# Design review: an antibody Fv against a polymerase nucleotidyl transferase domain-containing protein

The starting design was an antibody Fv modelled across helices, a strand and neighbouring loops of its target, a polymerase nucleotidyl transferase domain-containing protein. All structures and binding changes here were computed predictions, not experimental observations.

Target: MKYAQAHALLTEHKAFLAAHFGVTSLALFGSTARDTATDRSDVDILVDFDGPATSKRYFGVQFYLEDLFHCPVDLVTEKALRAELRPFIEKEAILV

Starting design: VH: EVQLVESGGGLVKPGGSLKLSCTASGFTFDEAALSWVRQTPEKRLEWVAFINDDSSRKYYPDTVKGRFTISRDNAENTLYLQMSSLKSEDTAIYYCARHLGKAFDYWGLGTTLTVSS VL: DIQMTQSPSSLSASLGGRVTITCKASQDVGHNVAWYQHKPGKGPRLLIHYTATLLPGIPSRFSGSGSGRDYSFSISNLEPEDVATYYCLQTKRGYSFGAGTKLELK

This is the structural model for those sequences.
């Protein structure tokens, strides 16, 4: 999926994700954010919530975005990025 | 404290059926996605079923698709696995597991299914 | 479809020592790897998810690393309670566990 398409779709649907799943931030990273994605690439998305990242919230966002994009989504929470990965992902991440 | 308690295991002949149950406490059950994961006699772990919070999404590996059905009753905090057309390869300890993201953070102690002539 | 090839199948090590377990994925799984500890008569225990992130309450002597297809899990300052079987899990496409590594103390 191309960067411009992914960004536009996320921007359009951000209010719904906030209202239904408590999403407080969304960012693109990985090959989609660099606009180097192939048709085999997952769309890498960093998410944060206004409370606990329950399975309902996590999979709610995951499935909603996969239906929207018609491609696999690799959804990562801010909490899961507490280790060695954070500097690399936050450097390339593009807030929506 | 989070608890997951499996039950309903037993001895079944090939081609038979059995339904497993898992009762949950210590967390908001209707906000959790759940899976069944089994451990074979060879000590291998195999995922066998996924269900999301409202049962709108269910997934299975090809090895059990069409034979196993995952379901849940959110009013009773209970997860189920209906198994049919059982094979000797289905012999295992079956665990109920709660998802943390894609991973499984809490598991029960398991219930044993033996499929034997 | 994604296989996780875990090595070694068993280990014997001394108290206070260090061990390393590896998993190789049959295709790129990114950082979608978790590590489990399993003791007889209990359910598996999640130690690490997203390659390197320790769960709350897991001691820092447990660690994970890797990317792409090659992943490592280490235990330093081995204690008697670390006697268990350890499994990797990939979560990029479905769920696939490694065959396990049985850790024993000398």
């Amino acid at each position: 999926m191309k960067y411009a398409q992914a960004h536009a779709l996320l921007t359009e649907h951000k209010a719904f994700l906030a209202a239904h799943f408590g999403v407080t931030s969304l960012a693109l990273f990985g090959s989609t954010a660099r606009d180097t994605a192939t048709d085999r690439s997952d769309v890498d998305i960093l998410v944060d919530f206004d409370g606990p990242a329950t399975s309902k919230r996590y999979f709610g966002v995951q499935f909603y975005l996969e239906d929207l994009f018609h491609c696999p989504v690799d959804l990562v929470t801010e909490k899961a990025l507490r280790a060695e990965l954070r500097p690399f992902i936050e450097k390339e991440a593009i807030l929506v | 404290e989070v608890q997951l308690v499996e039950s309903g295991g037993g001895l079944v002949k090939p081609g038979g059926s059995l339904k497993l149950s898992c009762t949950a406490s210590g967390f908001t059950f209707d906000e959790a996605a759940l899976s069944w994961v089994r451990q074979t006699p060879e000590k291998r772990l195999e995922w066998v079923a996924f269900i999301n919070d409202d049962s709108s999404r269910k997934y299975y590996p090809d090895t059990v698709k069409g034979r196993f059905t995952i379901s849940r009753d959110n009013a009773e905090n209970t997860l189920y696995l209906q198994m049919s057309s059982l094979k000797s390869e289905d012999t295992a300890i079956y665990y109920c597991a709660r998802h943390l993201g894609k991973a499984f953070d809490y598991w029960g102690l398991g219930t044993t299914l033996t499929v034997s002539s | 479809d994604i296989q996780m090839t875990q090595s070694p199948s068993s280990l014997s090590a001394s108290l206070g020592g260090r061990v390393t377990i590896t998993c190789k994925a049959s295709q790129d799984v990114g950082h979608n790897v978790a590590w489990y500890q399993h003791k007889p008569g209990k359910g598996p225990r999640l130690l690490i998810h997203y390659t390197a992130t320790l769960l709350p309450g897991i001691p820092s002597r447990f660690s994970g690393s890797g990317s792409g297809r090659d992943y490592s899990f280490s235990i330093s300052n081995l204690e008697p309670e670390d006697v268990a079987t350890y499994y990797c899990l990939q979560t990029k496409r479905g769920y696939s566990f490694g065959a396990g590594t049985k850790l024993e103390l000398k």

Numbering is sequential along each chain, following no antibody scheme. Heavy-chain E31, A33 and H99 made backbone hydrogen bonds at target S55 and K56. Further along that helix, heavy-chain F50 and Y59 met target F63, and heavy-chain R57 paired with target D67. Heavy-chain K102 and light-chain N32 engaged target D74, light-chain K92 and R93 paired with target D42, and light-chain Y50 covered target V76, A80 and L81.

Each trial was compared with its parent, the best design up to that point.

## Trial 1

The light-chain Y50S+A52W variant, modelled with the target, was seemingly a weaker binder and was dropped. Serine gave up the tyrosine's packing on target V76, A80 and L81, merely grazing A80. Tryptophan reached target R82 and L85 and hydrogen-bonded to the A80 backbone, while heavy-chain A33 lost its bond to target S55. The new contacts apparently did not compensate.

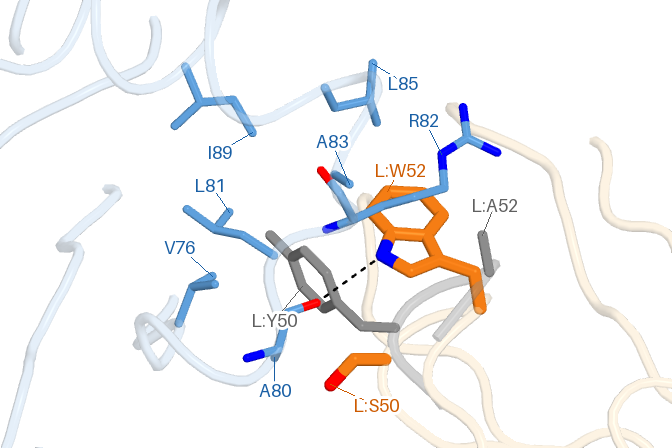
Light-chain Y50S+A52W near target V76, A80, R82 and L85, with old side chains gray, new ones orange and target residues blue. Dashes in these pictures mark polar contacts in a single prediction; the discussion ignores those that don't recur across predictions.

## Trial 2

Heavy-chain Y59G was predicted to bind about as strongly as the parent, which stayed. Glycine removed the ring's contact with target F63, suggesting that this packing contributed little.

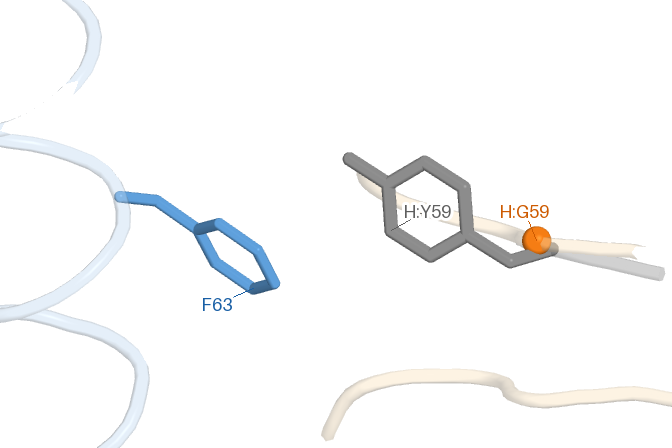
Heavy-chain Y59G beside target F63.

## Trial 3

Swapped into the parent, heavy-chain K102E + light-chain Y50V left predicted binding about the same and was not kept. Glutamate lost the salt bridge to target D74 but stayed against Y58, added F59 and hydrogen-bonded to Q62. Valine only brushed target A80 and L85, while light-chain K92 and R93 gained contacts at target D42 and R40, respectively. Gains and losses may have cancelled.

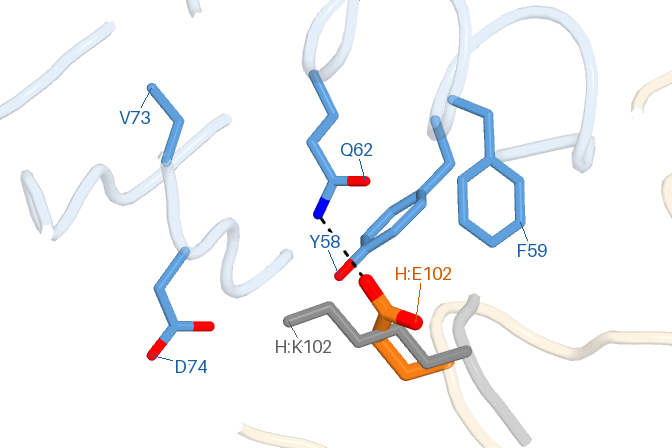
Heavy-chain K102E among target Y58, F59, Q62 and D74.

## Trial 4

In the modelled complex, heavy-chain E31D was an affinity-enhancing change and was carried forward. The backbone hydrogen bond with target K56 persisted, while packing moved from K56 to T54. The shorter acid probably fitted the start of the helix better, keeping negative charge near the target lysine.

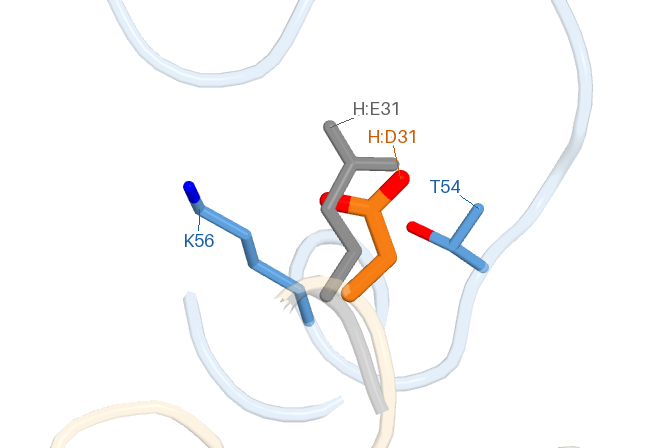
Heavy-chain E31D beside target T54 and K56.

## Trial 5

Heavy-chain D30E+D53W pushed predicted binding downward and was discarded. Glutamate lost a marginal contact with target K56, while tryptophan spread from K56 onto F59 and G60. Light-chain Y50 gained target L85, but heavy-chain D31 left target T54. Trading an acid near the target lysine for bulk may have unsettled this region.

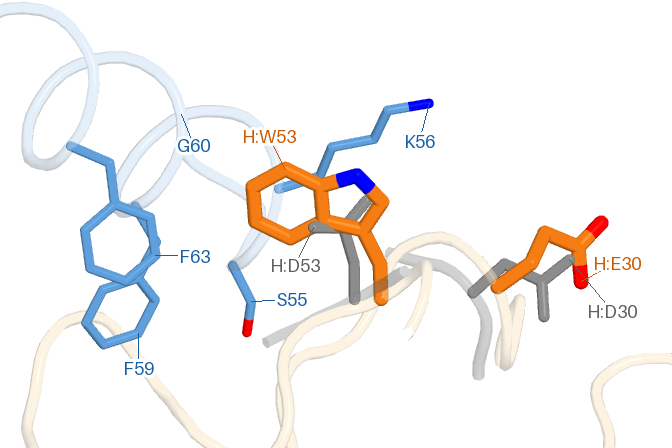
Heavy-chain D30E+D53W near target K56, F59 and G60.

## Trial 6

Given light-chain Y95I, the Fv was expected to bind much as before, and the parent stayed. Tyrosine had only skimmed target F59 and isoleucine made no lasting contact, so little seemed to be at stake.

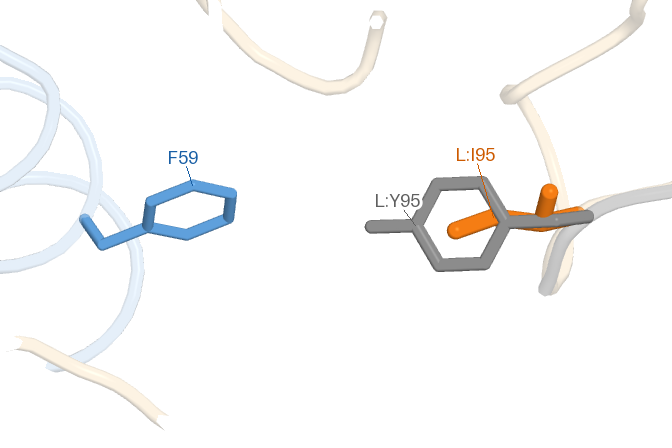
Light-chain Y95I near target F59.

## Trial 7

The modelled heavy-chain Y59F+K102R + light-chain A52G variant appeared a stronger binder and became the parent. Where lysine had only rested on target Y58 in the preceding parent, arginine also hydrogen-bonded to Y58, Q62 and the V73 backbone. Phenylalanine stayed against target F63, and glycine lost a backbone bond to target R82. Arginine's broad, donor-rich head offered the likeliest explanation, though it was not tested alone.

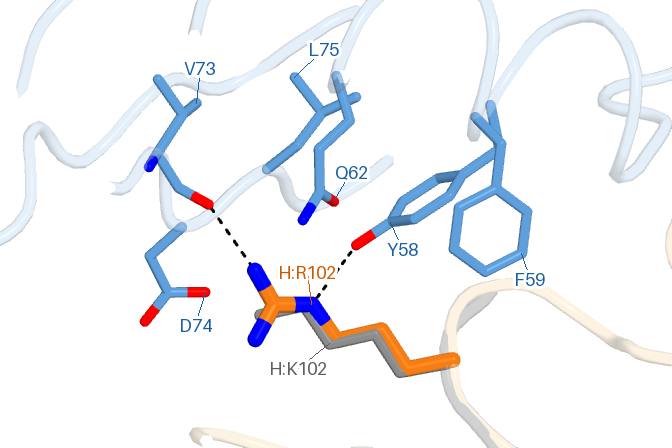
Heavy-chain K102R among target Y58, Q62, V73 and D74.

## Trial 8

Heavy-chain D31W was predicted to bind far less strongly and was rejected. Tryptophan retained both the packing on target T54 and the backbone bond with K56, so the contacts did not explain the drop. Lost charge or added bulk may have been responsible.

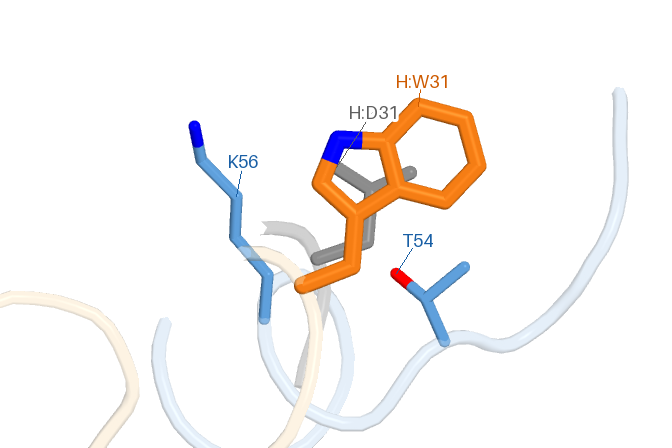
Heavy-chain D31W beside target T54 and K56.

## Trial 9

Introduced into the parent, light-chain T51L+G52R+T53Q impaired computed binding and was dropped. Leucine remained out of contact, and arginine grazed target E84 and L85. Glutamine lay against target A80 and R82, shifting the threonine's hydrogen bond from the A80 backbone to that of R82. Heavy-chain H99 also lost its bond to target S55, suggesting a disturbance beyond the changed loop.

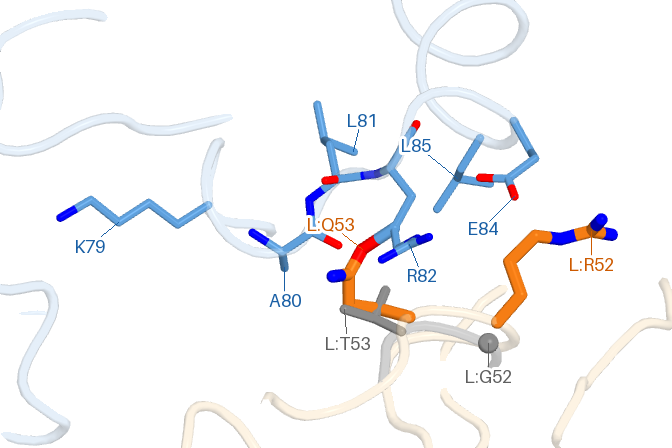
Light-chain G52R+T53Q near target A80, R82, E84 and L85.

## Trial 10

Heavy-chain N52S + light-chain G52D sharply reduced modelled affinity and was not retained. Serine largely withdrew from target F63, where asparagine had packed. Aspartate gained a backbone bond to target R82 and lay against R82 and L85, but light-chain H31 lost its own contact with target L85. Either loss could have contributed.

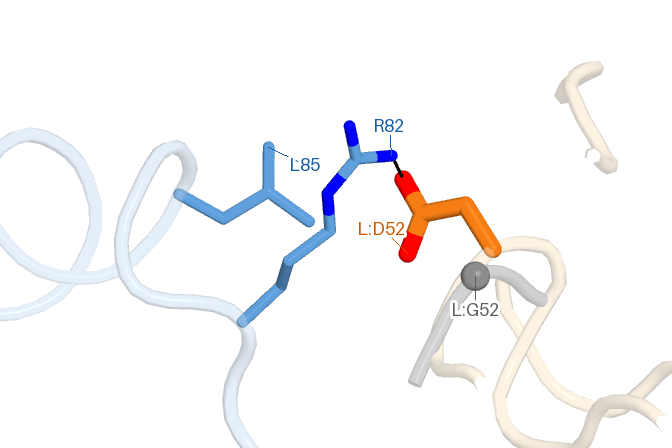
Light-chain G52D beside target R82 and L85.

## Trial 11

Heavy-chain D53W + light-chain N32R+Y50V drove predicted binding far downward and was discarded. Arginine replaced a hydrogen bond to target D74 with a salt bridge and bonded to the L75 backbone. Valine kept target A80 but lost V76. As in trial 5, tryptophan covered target K56, F59 and G60 while heavy-chain D31 left target T54, implicating the bulky ring without isolating it.

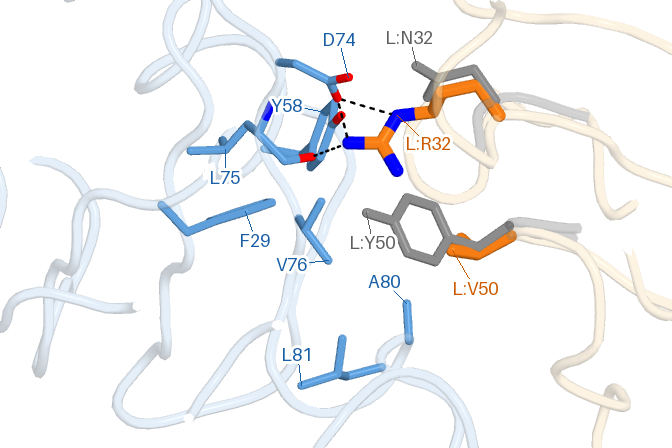
Light-chain N32R+Y50V near target D74, L75, V76 and A80.

## Trial 12

With heavy-chain D30Y+D31P + light-chain R93K, the Fv was expected to bind far worse, and the parent stayed. The variant could not be placed reliably, leaving its contacts unknown. Removing acids near target K56 and constraining the backbone with proline were plausible causes, although the replaced arginine had also engaged target D42 and P72.

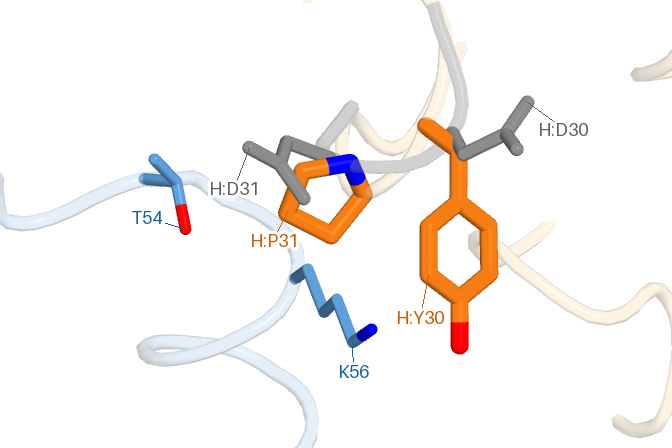
Heavy-chain D30Y+D31P, laid onto the parent's pose, near target T54 and K56.

## Trial 13

Modelled in complex, the heavy-chain F59Y+R102K + light-chain H31K variant seemed a weaker binder and was dropped. The aromatic ring still met target F63, and light-chain K31 still met target L85. Heavy-chain K102 lay against target Y58 and F59 but lacked arginine's hydrogen bonds, supporting the reading of trial 7.

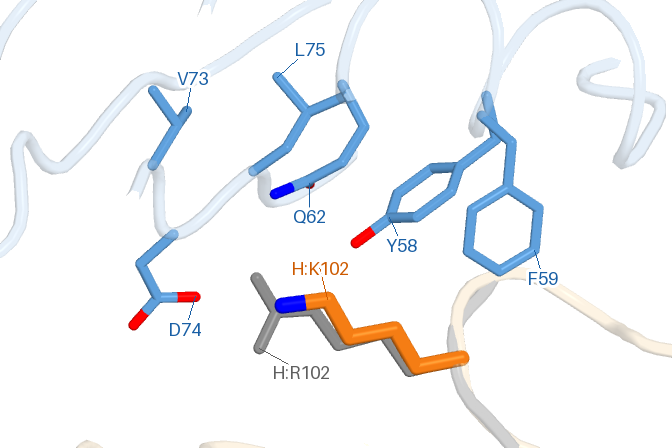
Heavy-chain R102K among target Y58, F59, Q62 and V73.

## Trial 14

Heavy-chain D31N+A33P+F59Y was predicted to bind much less strongly and was rejected. Asparagine kept the backbone bond with target K56 but packed there instead of on T54, and heavy-chain D53 lost target K56. Proline, which has no amide hydrogen, touched target S55 and F59 without alanine's bond to S55. Tyrosine preserved the contact with target F63, so the damage probably arose at the start of the helix.

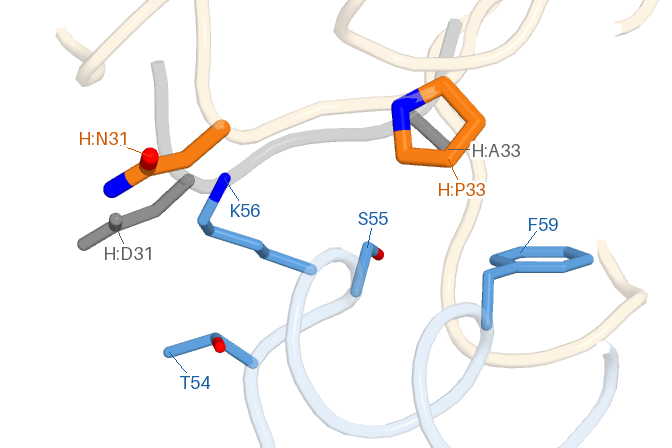
Heavy-chain D31N+A33P near target T54, S55, K56 and F59.

## Trial 15

Placed in the parent, light-chain N32R+T53E weakened computed binding and was not kept. Arginine formed a salt bridge with target D74, and glutamate traded the bond to the target A80 backbone for one at R82. Heavy-chain R102 lost its hydrogen bond to target Y58, perhaps because the arginines competed for neighbouring space.

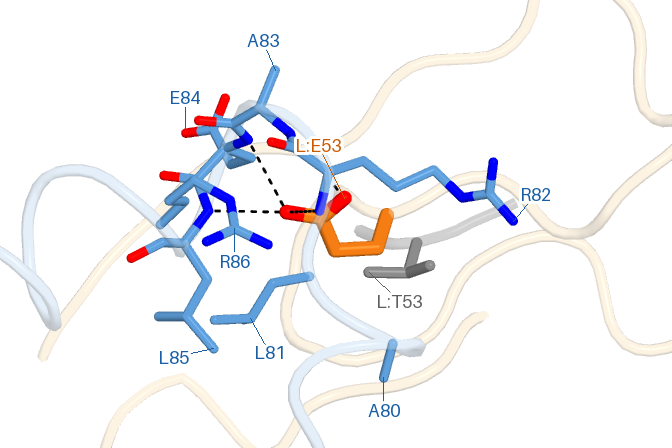
Light-chain T53E near target A80 and R82.

## Trial 16

Heavy-chain D31G+A33P+F50L was predicted to be strongly affinity-reducing and was discarded. No dependable binding geometry emerged. The replaced residues had engaged target T54, S55, K56, F59 and F63, so the hold along this helix may have failed in several places.

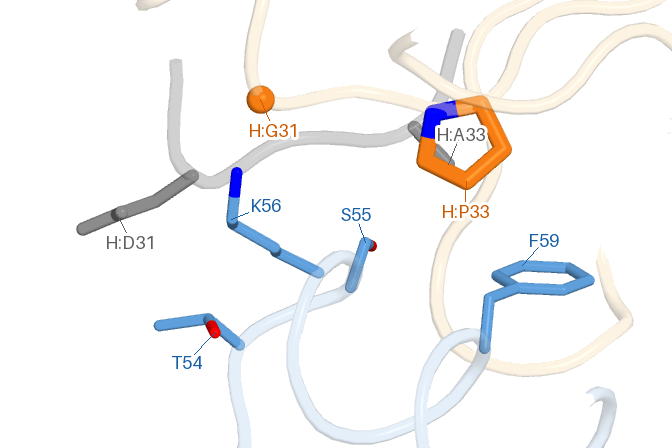
Heavy-chain D31G+A33P near target T54, S55, K56 and F59.

## Trial 17

Heavy-chain G101D + light-chain H49Y pushed predicted binding upward and was kept. Glycine had only brushed target Y58 and F59, whereas aspartate lay against Y58 and T77 and hydrogen-bonded to T77. The framework tyrosine met target A80, as histidine had, and heavy-chain D31 gained a backbone bond with target S55. The new polar contacts plausibly helped, but neither change was tested alone.

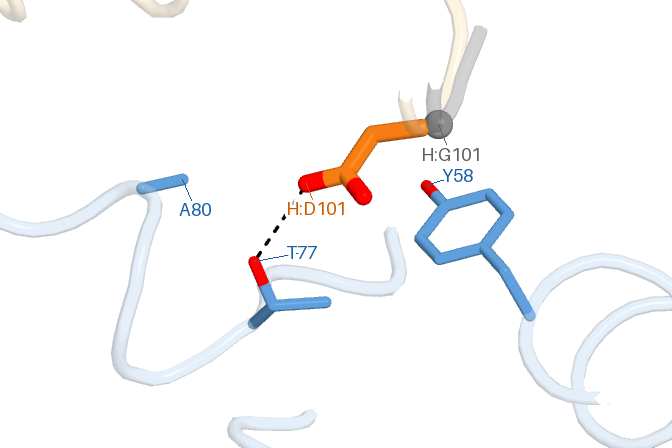
Heavy-chain G101D near target Y58, T77 and A80.

## The resulting design

The trial 17 variant was the best overall, with far better predicted binding than the start. It carried heavy-chain E31D+Y59F+G101D+K102R and light-chain H49Y+A52G.

Final design: VH: EVQLVESGGGLVKPGGSLKLSCTASGFTFDDAALSWVRQTPEKRLEWVAFINDDSSRKFYPDTVKGRFTISRDNAENTLYLQMSSLKSEDTAIYYCARHLDRAFDYWGLGTTLTVSS VL: DIQMTQSPSSLSASLGGRVTITCKASQDVGHNVAWYQHKPGKGPRLLIYYTGTLLPGIPSRFSGSGSGRDYSFSISNLEPEDVATYYCLQTKRGYSFGAGTKLELK

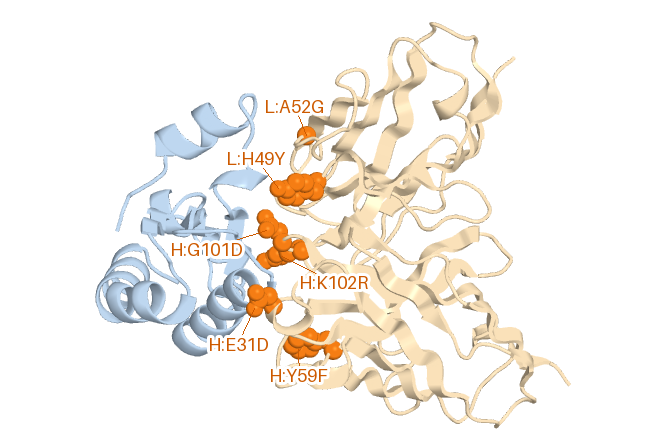
The whole final complex, with the target pale blue, the binder pale orange and side chains differing from the start as orange spheres.

## What the predictions favored

At target T54 to K56, the predictions favored a short acid at heavy-chain 31, the only position where single changes moved the outcome. Heavy-chain A33 and H99 supplied backbone hydrogen bonds there, and heavy-chain D53 paired with target K56. The hydrophobic face of target F59 and F63 was covered by aromatic heavy-chain F50, with heavy-chain R57 bridging to target D67. The ring at heavy-chain 59 seemed dispensable.

Around target Y58, Q62, V73, D74 and T77, the favored design used hydrogen-bonding side chains: heavy-chain D101 and R102 and light-chain N32. Basic light-chain K92 and R93 met target D42. Light-chain Y49, Y50 and T53 surrounded target A80, although valine at light-chain 50 was tolerated in one combination.

The predictions most clearly disfavored tryptophan at heavy-chain 31. Other warnings came only from combined changes: removing that position's acid in other ways, proline at heavy-chain 33, tryptophan at heavy-chain 53, arginine at light-chain 32, and larger residues at light-chain 52 and 53. Several such variants added local contacts while losing established ones elsewhere, so the predictions favored additions that left the hold on target T54 to K56 intact.